# Mutating an antibody Fv against a LuxR family regulator

The target is a LuxR family transcriptional regulator from Pseudomonadota, possibly a single domain of it: MKWLSSTLVAISLALAGPAYSEPIGHSGLIGKWAVDVSRLPIPAEVRPKSVSVTFAEAEGGRLFTRVEVVDPNGAVLYAESVAELNGTPVVVKGNLEADTAAVSMPAPGVLVMQLSRAGVPGSTRIYTVAADRKSMTETAANFGEDGRPVMRTHQFSRVQ

The starting binder is a 230-residue antibody Fv: VH: EVQLVESGGGLVQPGGSLRLSCAASGFTISNYYMTWVRQAPGKGLEWIGYILPNSDIAYYASWAKSRSTISRDTSKNTVYLQMGSLRAEDMAVYYCARLRIYGIIYIDAWGQGTTVTVSS VL: AIRMTQSPSSFSASTGDRVTITCQASESIENDLSWYQQKPGKAPKLLIYYADRLRSGVPSRFSGSGSGTDFTLTISSLQPEDFATYYCAQGYGYPFASIVFGGGTKVEIK

Backbone model:
């Protein structure tokens, strides 16, 4: 004999804990980071003279980000933004491809940045600071036109 | 539908210049790398240069740097190639093309081409 | 400048043959290689990007392989519409690239 019991569906709202963002100054992220361009596995004629990312604390606990690339001919390309760590989109200034960025810090030493241009999705960039706070990995995530993921990583060393 | 239509080809004299236009439809050119590629009669494909998204900055093949300019007019959704000091070797079909970015660069759409003939 | 060496320059084949075309880069380009098909009087069209990813709508008899410096386009069973010229191209660089085409491989009917 099998007993029929009424099914009770309980909807539990998980209480959101504190945001995982800490003061940016304690994240290990702050400073200037550079790629060792002499070790890039690319032809010398297209090798940039420098590639750097600067993270700095801005007013109100916001994050200042500057990406700077000096091309093989000495031309400077850059992207700058000042963003809250809550995923709120902001304008990107400069002459690189993105015009909008949103950032969050889901864990200490981990920054997630979503880029776009004129409402068209760009790459997702994930910055992961190593435990020694001397190196940082940028993971760039995209999709192919077939919907399959394309992932690349770049290694940065702390300069400042 | 993505379309690229080149125009401005024709007969030019040695030492002269060309100014080609590429009208785009089905997408916004300022969101893409846009490139020019040429093909001389009976020859292979030769990259000329591309222009970056959201920028007036362009990069060129080493042979093209000194005499080529790639620009765009976002209000007309149009890319231009200007090339001076033309020679017989510049006789070719000139293609406009769109670059796709997935952390790499490749060409995902081509125009039909416009022919430039350099008189002898 | 990086060079792309494509071989063979031409190839005679029959319908149904397995065809293999190679590209060699003078330096590593990781997976940043694409393959294009061009028929006489037509613009090129993309077949394969990222070394081995087939463009939507391209027949499955086309495949790409390789990484680093050595890359291969394979047509498993040649069809009449496959008699064309094939080009590889690289666009490797961070954050910039020079695009370099291979010299082309003409696949002719035997």
């Amino acid at each position: 004999m099998k007993w029929l019991s009424s099914t009770l569906v309980a909807i539990s709202l998980a209480l959101a804990g504190p945001a995982y963002s800490e003061p940016i100054g304690h994240s290990g992220l702050i400073g200037k980071w550079a790629v060792d361009v002499s070790r890039l596995p690319i032809p010398a004629e297209v090798r940039p003279k420098s590639v750097s990312v600067t993270f700095a604390e801005a007013e109100g606990g916001r994050l200042f980000t500057r990406v700077e690339v000096v091309d093989p001919n000495g031309a400077v390309l850059y992207a700058e933004s000042v963003a809250e760590l809550n995923g709120t989109p902001v304008v990107v200034k400069g002459n690189l491809e993105a015009d909008t960025a949103a950032v969050s810090m889901p864990a200490p030493g981990v920054l997630v940045m979503q880029l776009s241009r004129a409402g068209v999705p760009g790459s997702t960039r994930i910055y992961t600071v190593a435990a020694d706070r001397k190196s940082m990995t940028e993971t760039a995530a995209n999709f192919g036109e077939d919907g399959r993921p394309v992932m690349r990583t770049h290694q940065f060393s702390r300069v400042q | 539908e993505v379309q690229l239509v080149e125009s401005g080809g024709g007969l030019v004299q040695p030492g002269g210049s060309l100014r080609l236009s590429c009208a785009a439809s089905g997408f916004t050119i300022s969101n893409y790398y846009m490139t020019w590629v040429r093909q001389a009669p009976g020859k292979g494909l030769e990259w000329i240069g591309y222009i970056l998204p959201n920028s007036d900055i362009a990069y060129y093949a080493s042979w093209a740097k000194s005499r080529s300019t790639i620009s765009r007019d976002t209000s007309k959704n149009t890319v231009y190639l200007q090339m001076g000091s033309l020679r017989a070797e510049d006789m070719a079909v000139y293609y406009c093309a769109r670059l796709r970015i997935y952390g790499i660069i490749y060409i995902d759409a081509w125009g039909q081409g416009t022919t430039v003939t350099v008189s002898s | 400048a990086i060079r792309m060496t494509q071989s063979p320059s031409s190839f005679s084949a029959s319908t149904g043959d397995r065809v293999t075309i190679t590209c060699q880069a003078s330096e590593s380009i990781e997976n940043d290689l694409s393959w294009y098909q061009q028929k006489p009087g037509k613009a090129p069209k993309l077949l394969i990007y990222y070394a081995d990813r087939l463009r939507s709508g391209v027949p499955s008899r086309f495949s790409g392989s390789g990484s680093g410096t050595d890359f291969t386009l394979t047509i498993s069973s040649l069809q009449p519409e496959d008699f064309a010229t094939y080009y590889c191209a690289q666009g490797y660089g961070y954050p910039f690239a020079s695009i370099v085409f291979g010299g082309g491989t003409k696949v002719e009917i035997k």

Numbering is sequential along each chain. Binder residues are marked VH or VL, and unmarked residues are the target's.

The site consists mostly of strands and loops. It offers nonpolar side chains such as P41, I42, L77 and V150, acids such as D71, E97, E145 and D146, and the arginines R117, R148 and R152.

Every structure and binding outcome here is a prediction from modeling, not a measurement. Each candidate is built on, and compared with, the best design so far, called the parent.

## Candidate 1

The mutation is S to G at VL position 98, in CDR-L3, where the serine grazes V46. This binder is predicted to hold the target better than the parent, and becomes the new parent.

The glycine makes no steady contact, but contacts shift elsewhere. VL F96 trades L77 for V46, VL P95 leaves P48 and V69, VL A1 hydrogen-bonds to E45 through backbone, and VL R53 gains a salt bridge with D146. Any benefit is probably indirect, through how this loop settles.

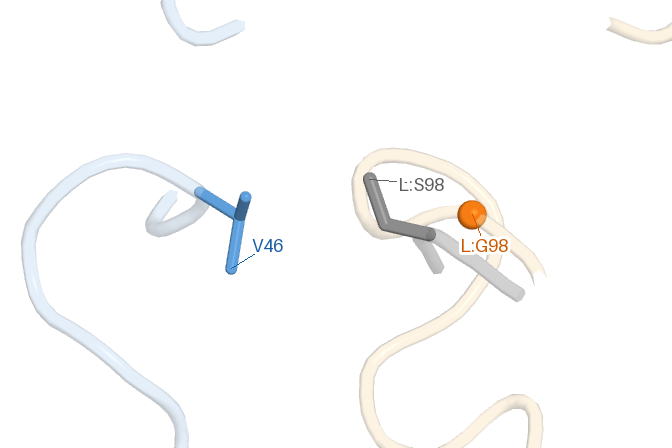
S to G at VL position 98 near V46, with the old side chain gray, the new one orange and target residues blue. Dashes in these pictures mark polar contacts in a single prediction; some don't hold up in repeat predictions, and the text doesn't count them.

## Candidate 2

The mutations are N to W at VH position 31, R to H at VL position 53 and Y to L at VL position 92. VH N31 (CDR-H1) hydrogen-bonds to R117. VL R53 (CDR-L2) pairs with D146, lies against the like-charged R148 and bonds to the R148 and P149 backbone. VL Y92 (CDR-L3) covers P41 and I42, bonding to the P41 backbone.

Predicted binding strength is lower than the parent's, so the parent stays. VH W31 rests on R117 and A118, VL H53 on R148 and VL L92 on I42. All three positions lose polar bonds, a plausible cost that a new salt bridge from VL D52 to R148 apparently cannot cover.

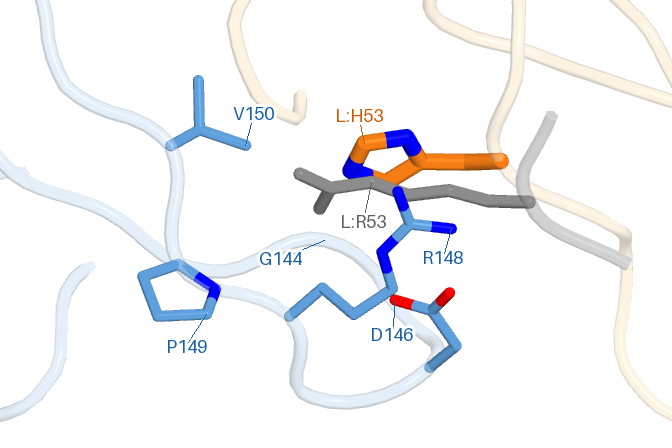
R to H at VL position 53, with D146, R148 and P149.

## Candidate 3

The mutation is Y to W at VH position 106, in CDR-H3, where the tyrosine lies against E145 and hydrogen-bonds to it. This pushes predicted binding sharply downward, and is dropped.

No reliable pose emerges. Tryptophan is bulkier and lacks the hydroxyl, so it may be unable to meet the carboxylate as tyrosine does.

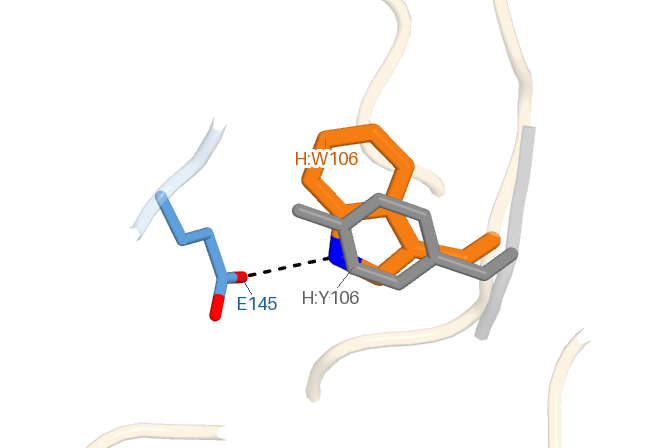
Y to W at VH position 106, beside E145.

## Candidate 4

The mutations are R to Q at VH position 100 and Y to E at VL position 49. VH R100 (CDR-H3) only brushes E145. The framework residue VL Y49 lies across G144 and E145, hydrogen-bonding to D146 and to the backbone of E145 and D146.

With both engineered in, the target is expected to find the binder a far looser partner, and neither is kept. The model cannot place the complex with confidence. Removing a positive charge and adding a negative one beside an acidic loop probably causes repulsion, though the two effects cannot be separated.

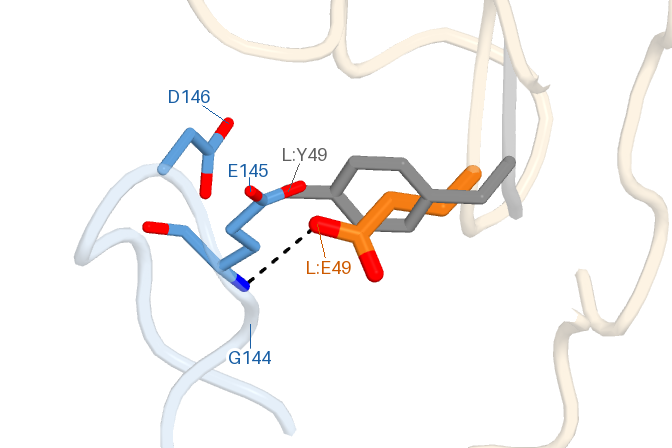
Y to E at VL position 49, with G144, E145 and D146.

## Candidate 5

The mutation is Y to L at VH position 33, in CDR-H1, where the ring barely reaches E97. The computed verdict is much worsened binding, and the parent stands.

The pose becomes uncertain. So light a contact does not explain the loss; the ring may support neighboring binder loops.

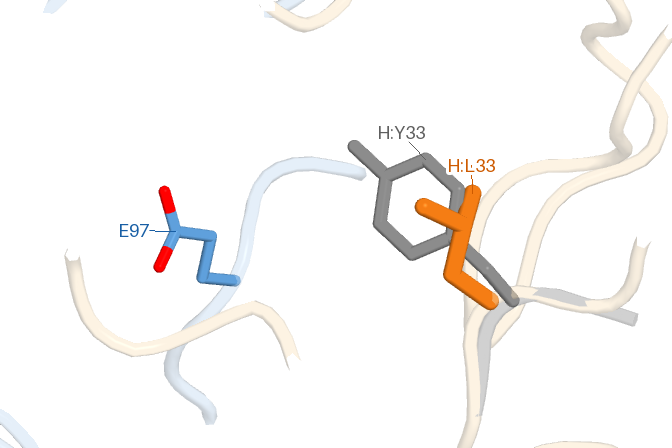
Y to L at VH position 33, near E97.

## Candidate 6

The mutation is Y to V at VH position 59, in CDR-H2, where the tyrosine rests on D71 and hydrogen-bonds to it. This binder is predicted to stick far less well than the parent, and is set aside.

There is no dependable pose to inspect. A short, nonpolar valine probably supplies neither the reach nor the polar tip that suits D71.

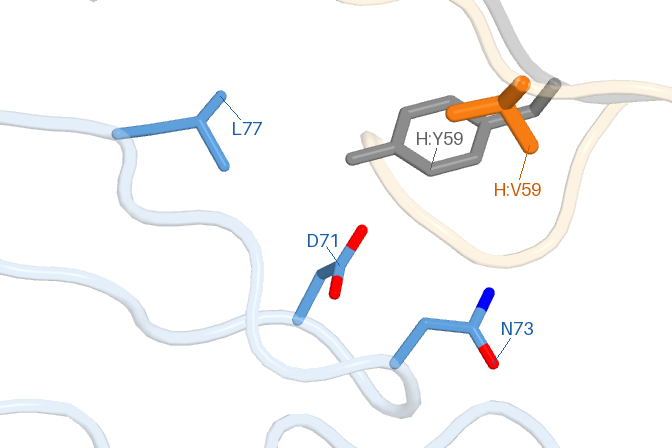
Y to V at VH position 59, with D71, N73 and L77.

## Candidate 7

The mutation is L to V at VH position 52, in CDR-H2, where the leucine lightly touches L77. Modeled binding comes out weaker than the parent's, so leucine stays.

The valine skims L77 and N95, while the salt bridge from VL R53 to D146 disappears. Local contacts explain little, and a subtle shift in seating may be responsible.

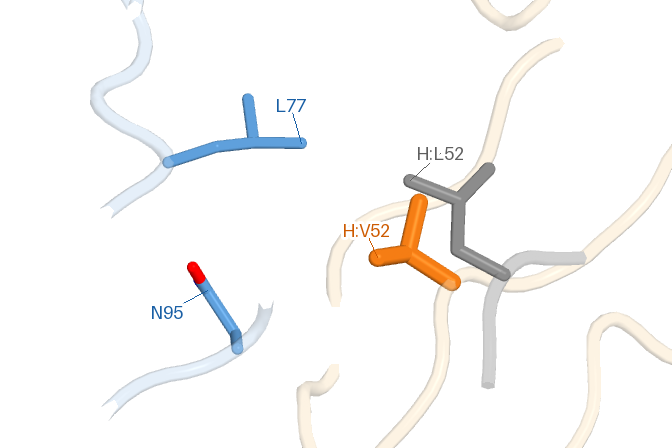
L to V at VH position 52, near L77 and N95.

## Candidate 8

The mutations are P to I at VH position 53, S to G at VH position 55 and Y to Q at VL position 50. Both VH residues are in CDR-H2 and graze N95, while VL Y50 (CDR-L2) sits on V150. Together they move predicted binding downward, and the parent is unchanged.

VH I53 meets E97 and R117, VH G55 has no lasting contact, and VL Q50 hardly reaches V150. The salt bridge from VL E30 to R152 also goes. Losing that bridge and the ring over V150 could matter, but no mutation is isolated here.

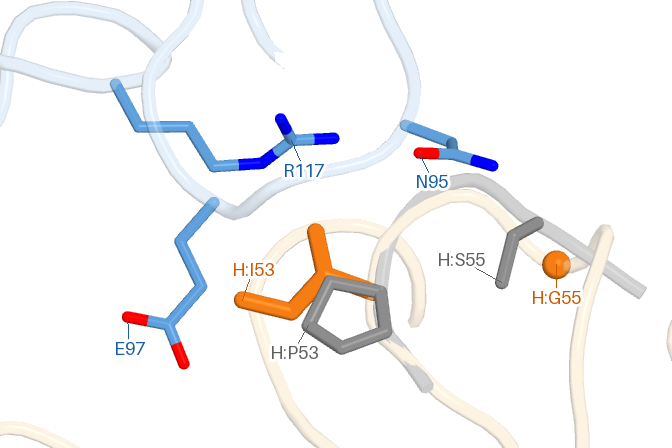
P to I at VH position 53 and S to G at VH position 55, with N95, E97 and R117.

## Candidate 9

The mutations are Y to W at VH position 102 and Y to W at VL position 94. VH Y102 (CDR-H3) rests against G122, and VL Y94 (CDR-L3) just reaches E97. With these in place, the target is predicted to find the binder a tighter partner, and both pass into the new parent.

VH W102 spreads over E97, A98, L115, G122 and S123, while VL W94 and VH I101 press against E97. The larger rings probably bury more surface, though the credit belongs to the pair.

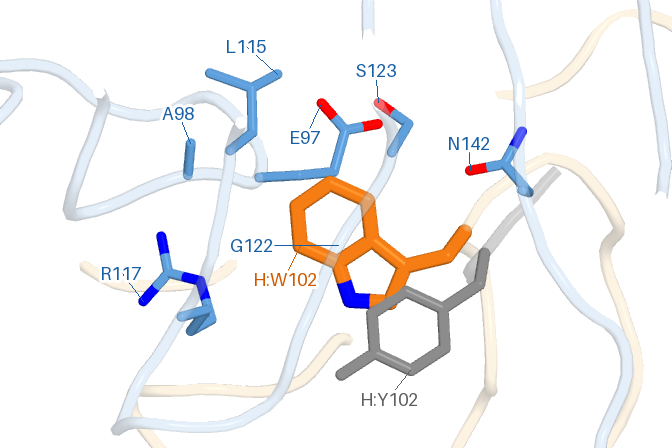
Y to W at VH position 102, with E97, A98, L115, G122 and S123.

## Candidate 10

Three VH mutations come together: N to A at position 31, P to E at position 53 and Y to Q at position 59. VH N31 bonds to R117 and touches A118, VH P53 skims N95 and R117, and VH Y59 bonds to D71. The predicted verdict is greatly worsened binding, and none is retained.

The complex has no trustworthy pose. Lost hydrogen bonds or a new acid near E97 could contribute, and replacing VH Y59 was already costly on its own.

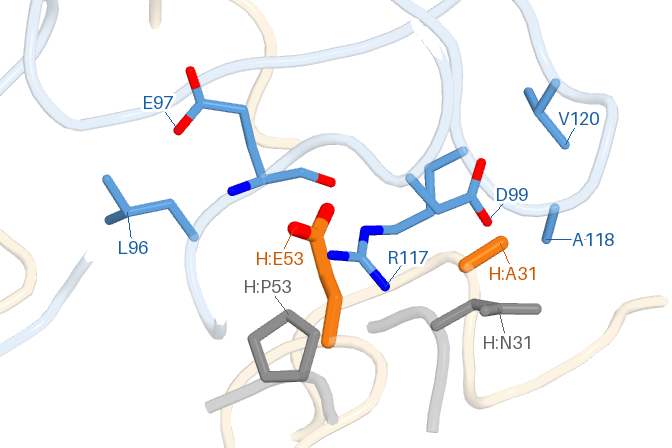
N to A at VH position 31 and P to E at VH position 53, with E97, R117 and A118.

## Candidate 11

The VL mutations are R to T at position 55, W to N at position 94 and A to L at position 97. VL R55 (CDR-L2) forms a salt bridge with E145. In CDR-L3, VL W94 contacts E97 and VL A97 contacts V46. This binder is expected to grip far more weakly than the parent, which stays.

No convincing pose is found. The loss of a charge pair, the loss of a large ring and crowding near V46 are all possible causes.

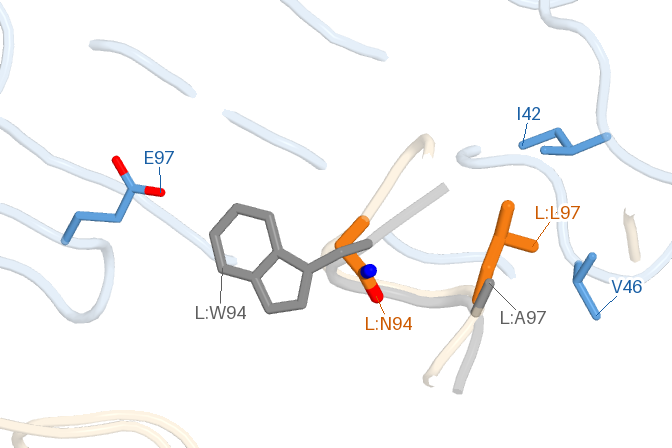
W to N at VL position 94 and A to L at VL position 97, with I42, V46 and E97.

## Candidate 12

The VH mutations are L to K at position 52, W to F at position 102 and I to S at position 104. VH L52 now lies on L77, VH W102 covers the patch around L115, and VH I104 (CDR-H3) sits on V150. Computed binding strength falls below the parent's, and the set is discarded.

VH K52 keeps L77 and adds a salt bridge to E97. VH F102 moves over to F143, G144 and V150, and VH S104 only brushes R152. The new charge pair apparently does not make up for leaving the L115 patch and shrinking a nonpolar side chain.

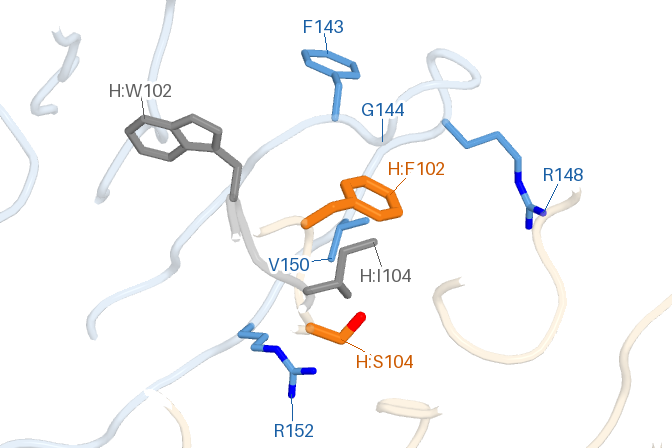
W to F at VH position 102 and I to S at VH position 104 near F143, V150 and R152, with the old binder laid onto the new pose.

## Candidate 13

The mutation is G to N at VH position 103, in CDR-H3, whose backbone hydrogen-bonds to R152. Predicted binding goes essentially nowhere, so the parent stands.

The asparagine keeps that bond and adds others to N142 and the A140 backbone. There is evidently room for a side chain, but the cost of stripping water from polar groups may cancel the gain.

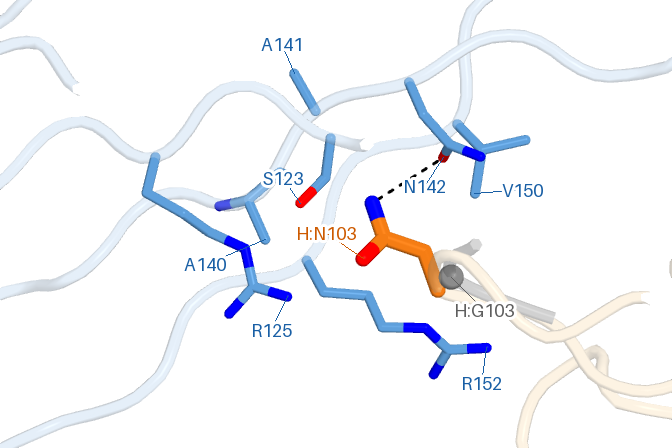
G to N at VH position 103, with A140, N142 and R152.

## Candidate 14

The mutation is D to G at VL position 32, in CDR-L1, where the aspartate forms a salt bridge with R152. With this change, the target is predicted to find the binder a much looser partner, so aspartate remains.

The model settles on no reliable pose. This charge pair is probably an anchor that nearby VL E30 cannot replace.

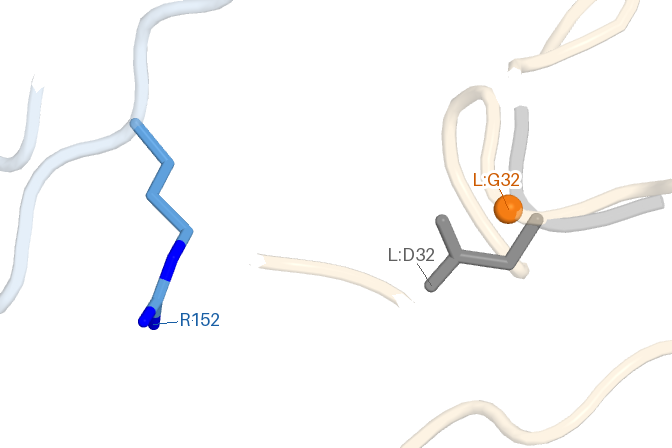
D to G at VL position 32, beside R152.

## Candidate 15

The mutation is S to G at VH position 55, this time alone; the serine grazes N95. The modeled verdict is improved binding, and this candidate becomes the parent.

The glycine has no steady contact, so contacts do not explain the gain. It may ease the CDR-H2 turn. The loss in candidate 8 therefore probably came from the accompanying mutations or their combination.

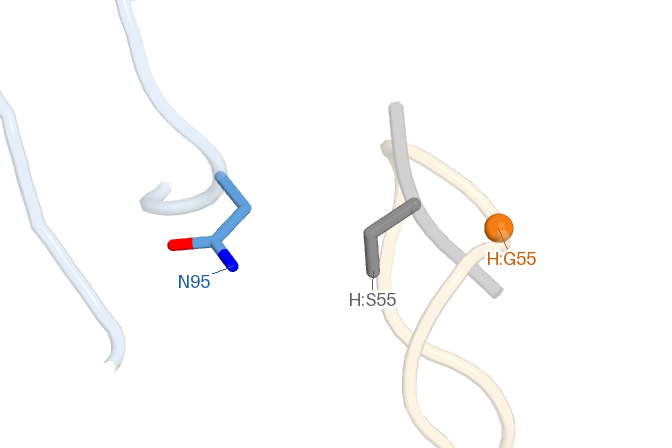
S to G at VH position 55, near N95.

## Candidate 16

The mutations are G to E at VH position 103 and Y to F at VL position 49. VH G103 bonds to R152 through its backbone, and VL Y49 bonds to the E145 and D146 loop. This binder is predicted to stick about as well as the parent, which is retained.

VH E103 keeps the backbone bond, pairs with R125 and hydrogen-bonds to S123 and N142. VL F49 still rests on the acidic loop but loses its hydrogen bonds. A gain may offset a loss, or both changes may be nearly neutral.

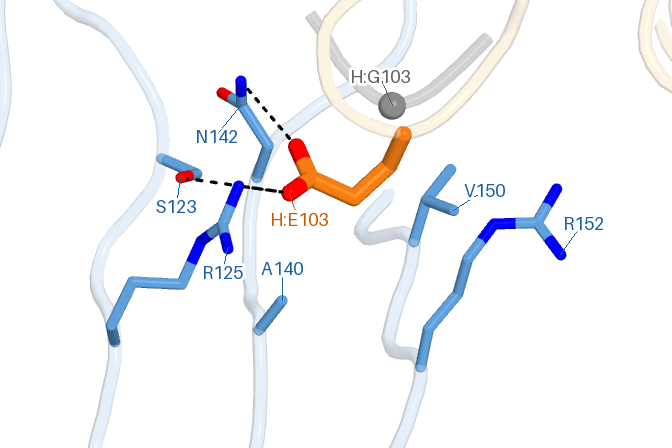
G to E at VH position 103, with S123, R125, N142 and R152.

## Candidate 17

The mutations are G to N at VH position 103, P to Y at VL position 95 and G to S at VL position 98, which restores the starting residue. VH G103 has its backbone bond to R152, and neither CDR-L3 residue has a steady contact. Predicted binding strength is higher than the parent's, and all three are kept.

The pose shifts. VL Y95 lies against V67 and L96 and hydrogen-bonds to R125, Y127 and E138. VH N103 bonds to S123 and still holds R152, while VL S98 meets I42 and VL F96 leaves V69 and D71.

Tyrosine suits this mixed nonpolar and polar patch and is a plausible contributor, but it is not tested alone. The return of serine suggests that the preference at VL position 98 depends on its surroundings.

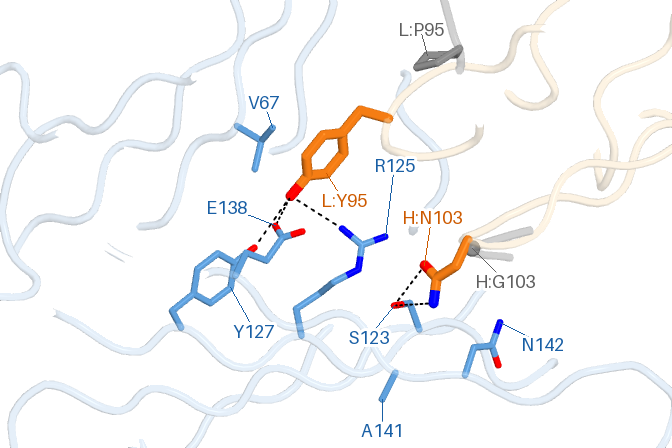
P to Y at VL position 95 and G to N at VH position 103 near V67, S123, R125, Y127 and E138, with the old binder laid onto the new pose.

## The final design

Candidate 17 is the best overall, with a confidently modeled interface and far better predicted binding than the start. Its changes are VH G55, W102 and N103, and VL W94 and Y95.

Final sequence: VH: EVQLVESGGGLVQPGGSLRLSCAASGFTISNYYMTWVRQAPGKGLEWIGYILPNGDIAYYASWAKSRSTISRDTSKNTVYLQMGSLRAEDMAVYYCARLRIWNIIYIDAWGQGTTVTVSS VL: AIRMTQSPSSFSASTGDRVTITCQASESIENDLSWYQQKPGKAPKLLIYYADRLRSGVPSRFSGSGSGTDFTLTISSLQPEDFATYYCAQGYGWYFASIVFGGGTKVEIK

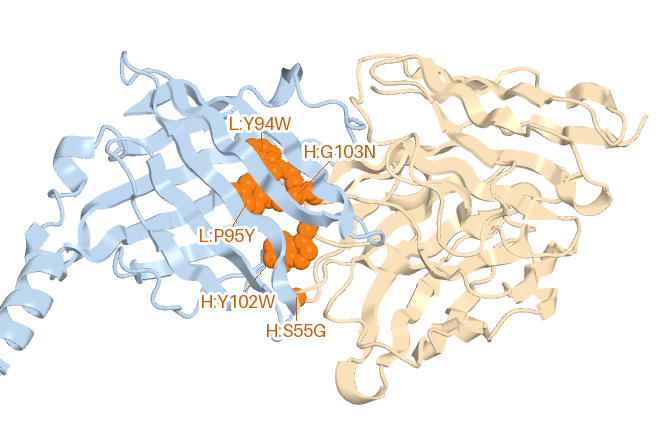
The final complex, with the target pale blue, the binder pale orange and side chains that differ from the start as orange spheres.

## What this target wants

The predictions favor complementary charges at two sites. R152 takes acids at VL positions 30 and 32. The E145 and D146 loop takes arginines at VL positions 53 and 55, along with tyrosine at VH position 106 and a ring at VL position 49.

They also favor large aromatics in both CDR3 loops, although these arrived in combinations. VH W102 covers the L115 patch, VL Y95 reaches R125 and E138, and in the final pose VL W94 lies among V35, V51, H154 and F156. VL Y92 covers P41 and I42, and VL Y50 and VH I104 cover V150.

Elsewhere in VH, the models prefer tyrosine at positions 33 and 59, leucine at 52 and glycine at 55. VH position 103 accepts glycine, asparagine or glutamate, each keeping the backbone bond to R152.

The predictions argue against removing VL D32, enlarging VH Y106, or swapping VH Y33 or VH Y59 for smaller aliphatic residues. Making the binder more negative beside E145 also looks risky. Extra hydrogen bonds alone do not guarantee a predicted gain, and a residue that hardly touches the target is not necessarily free to change.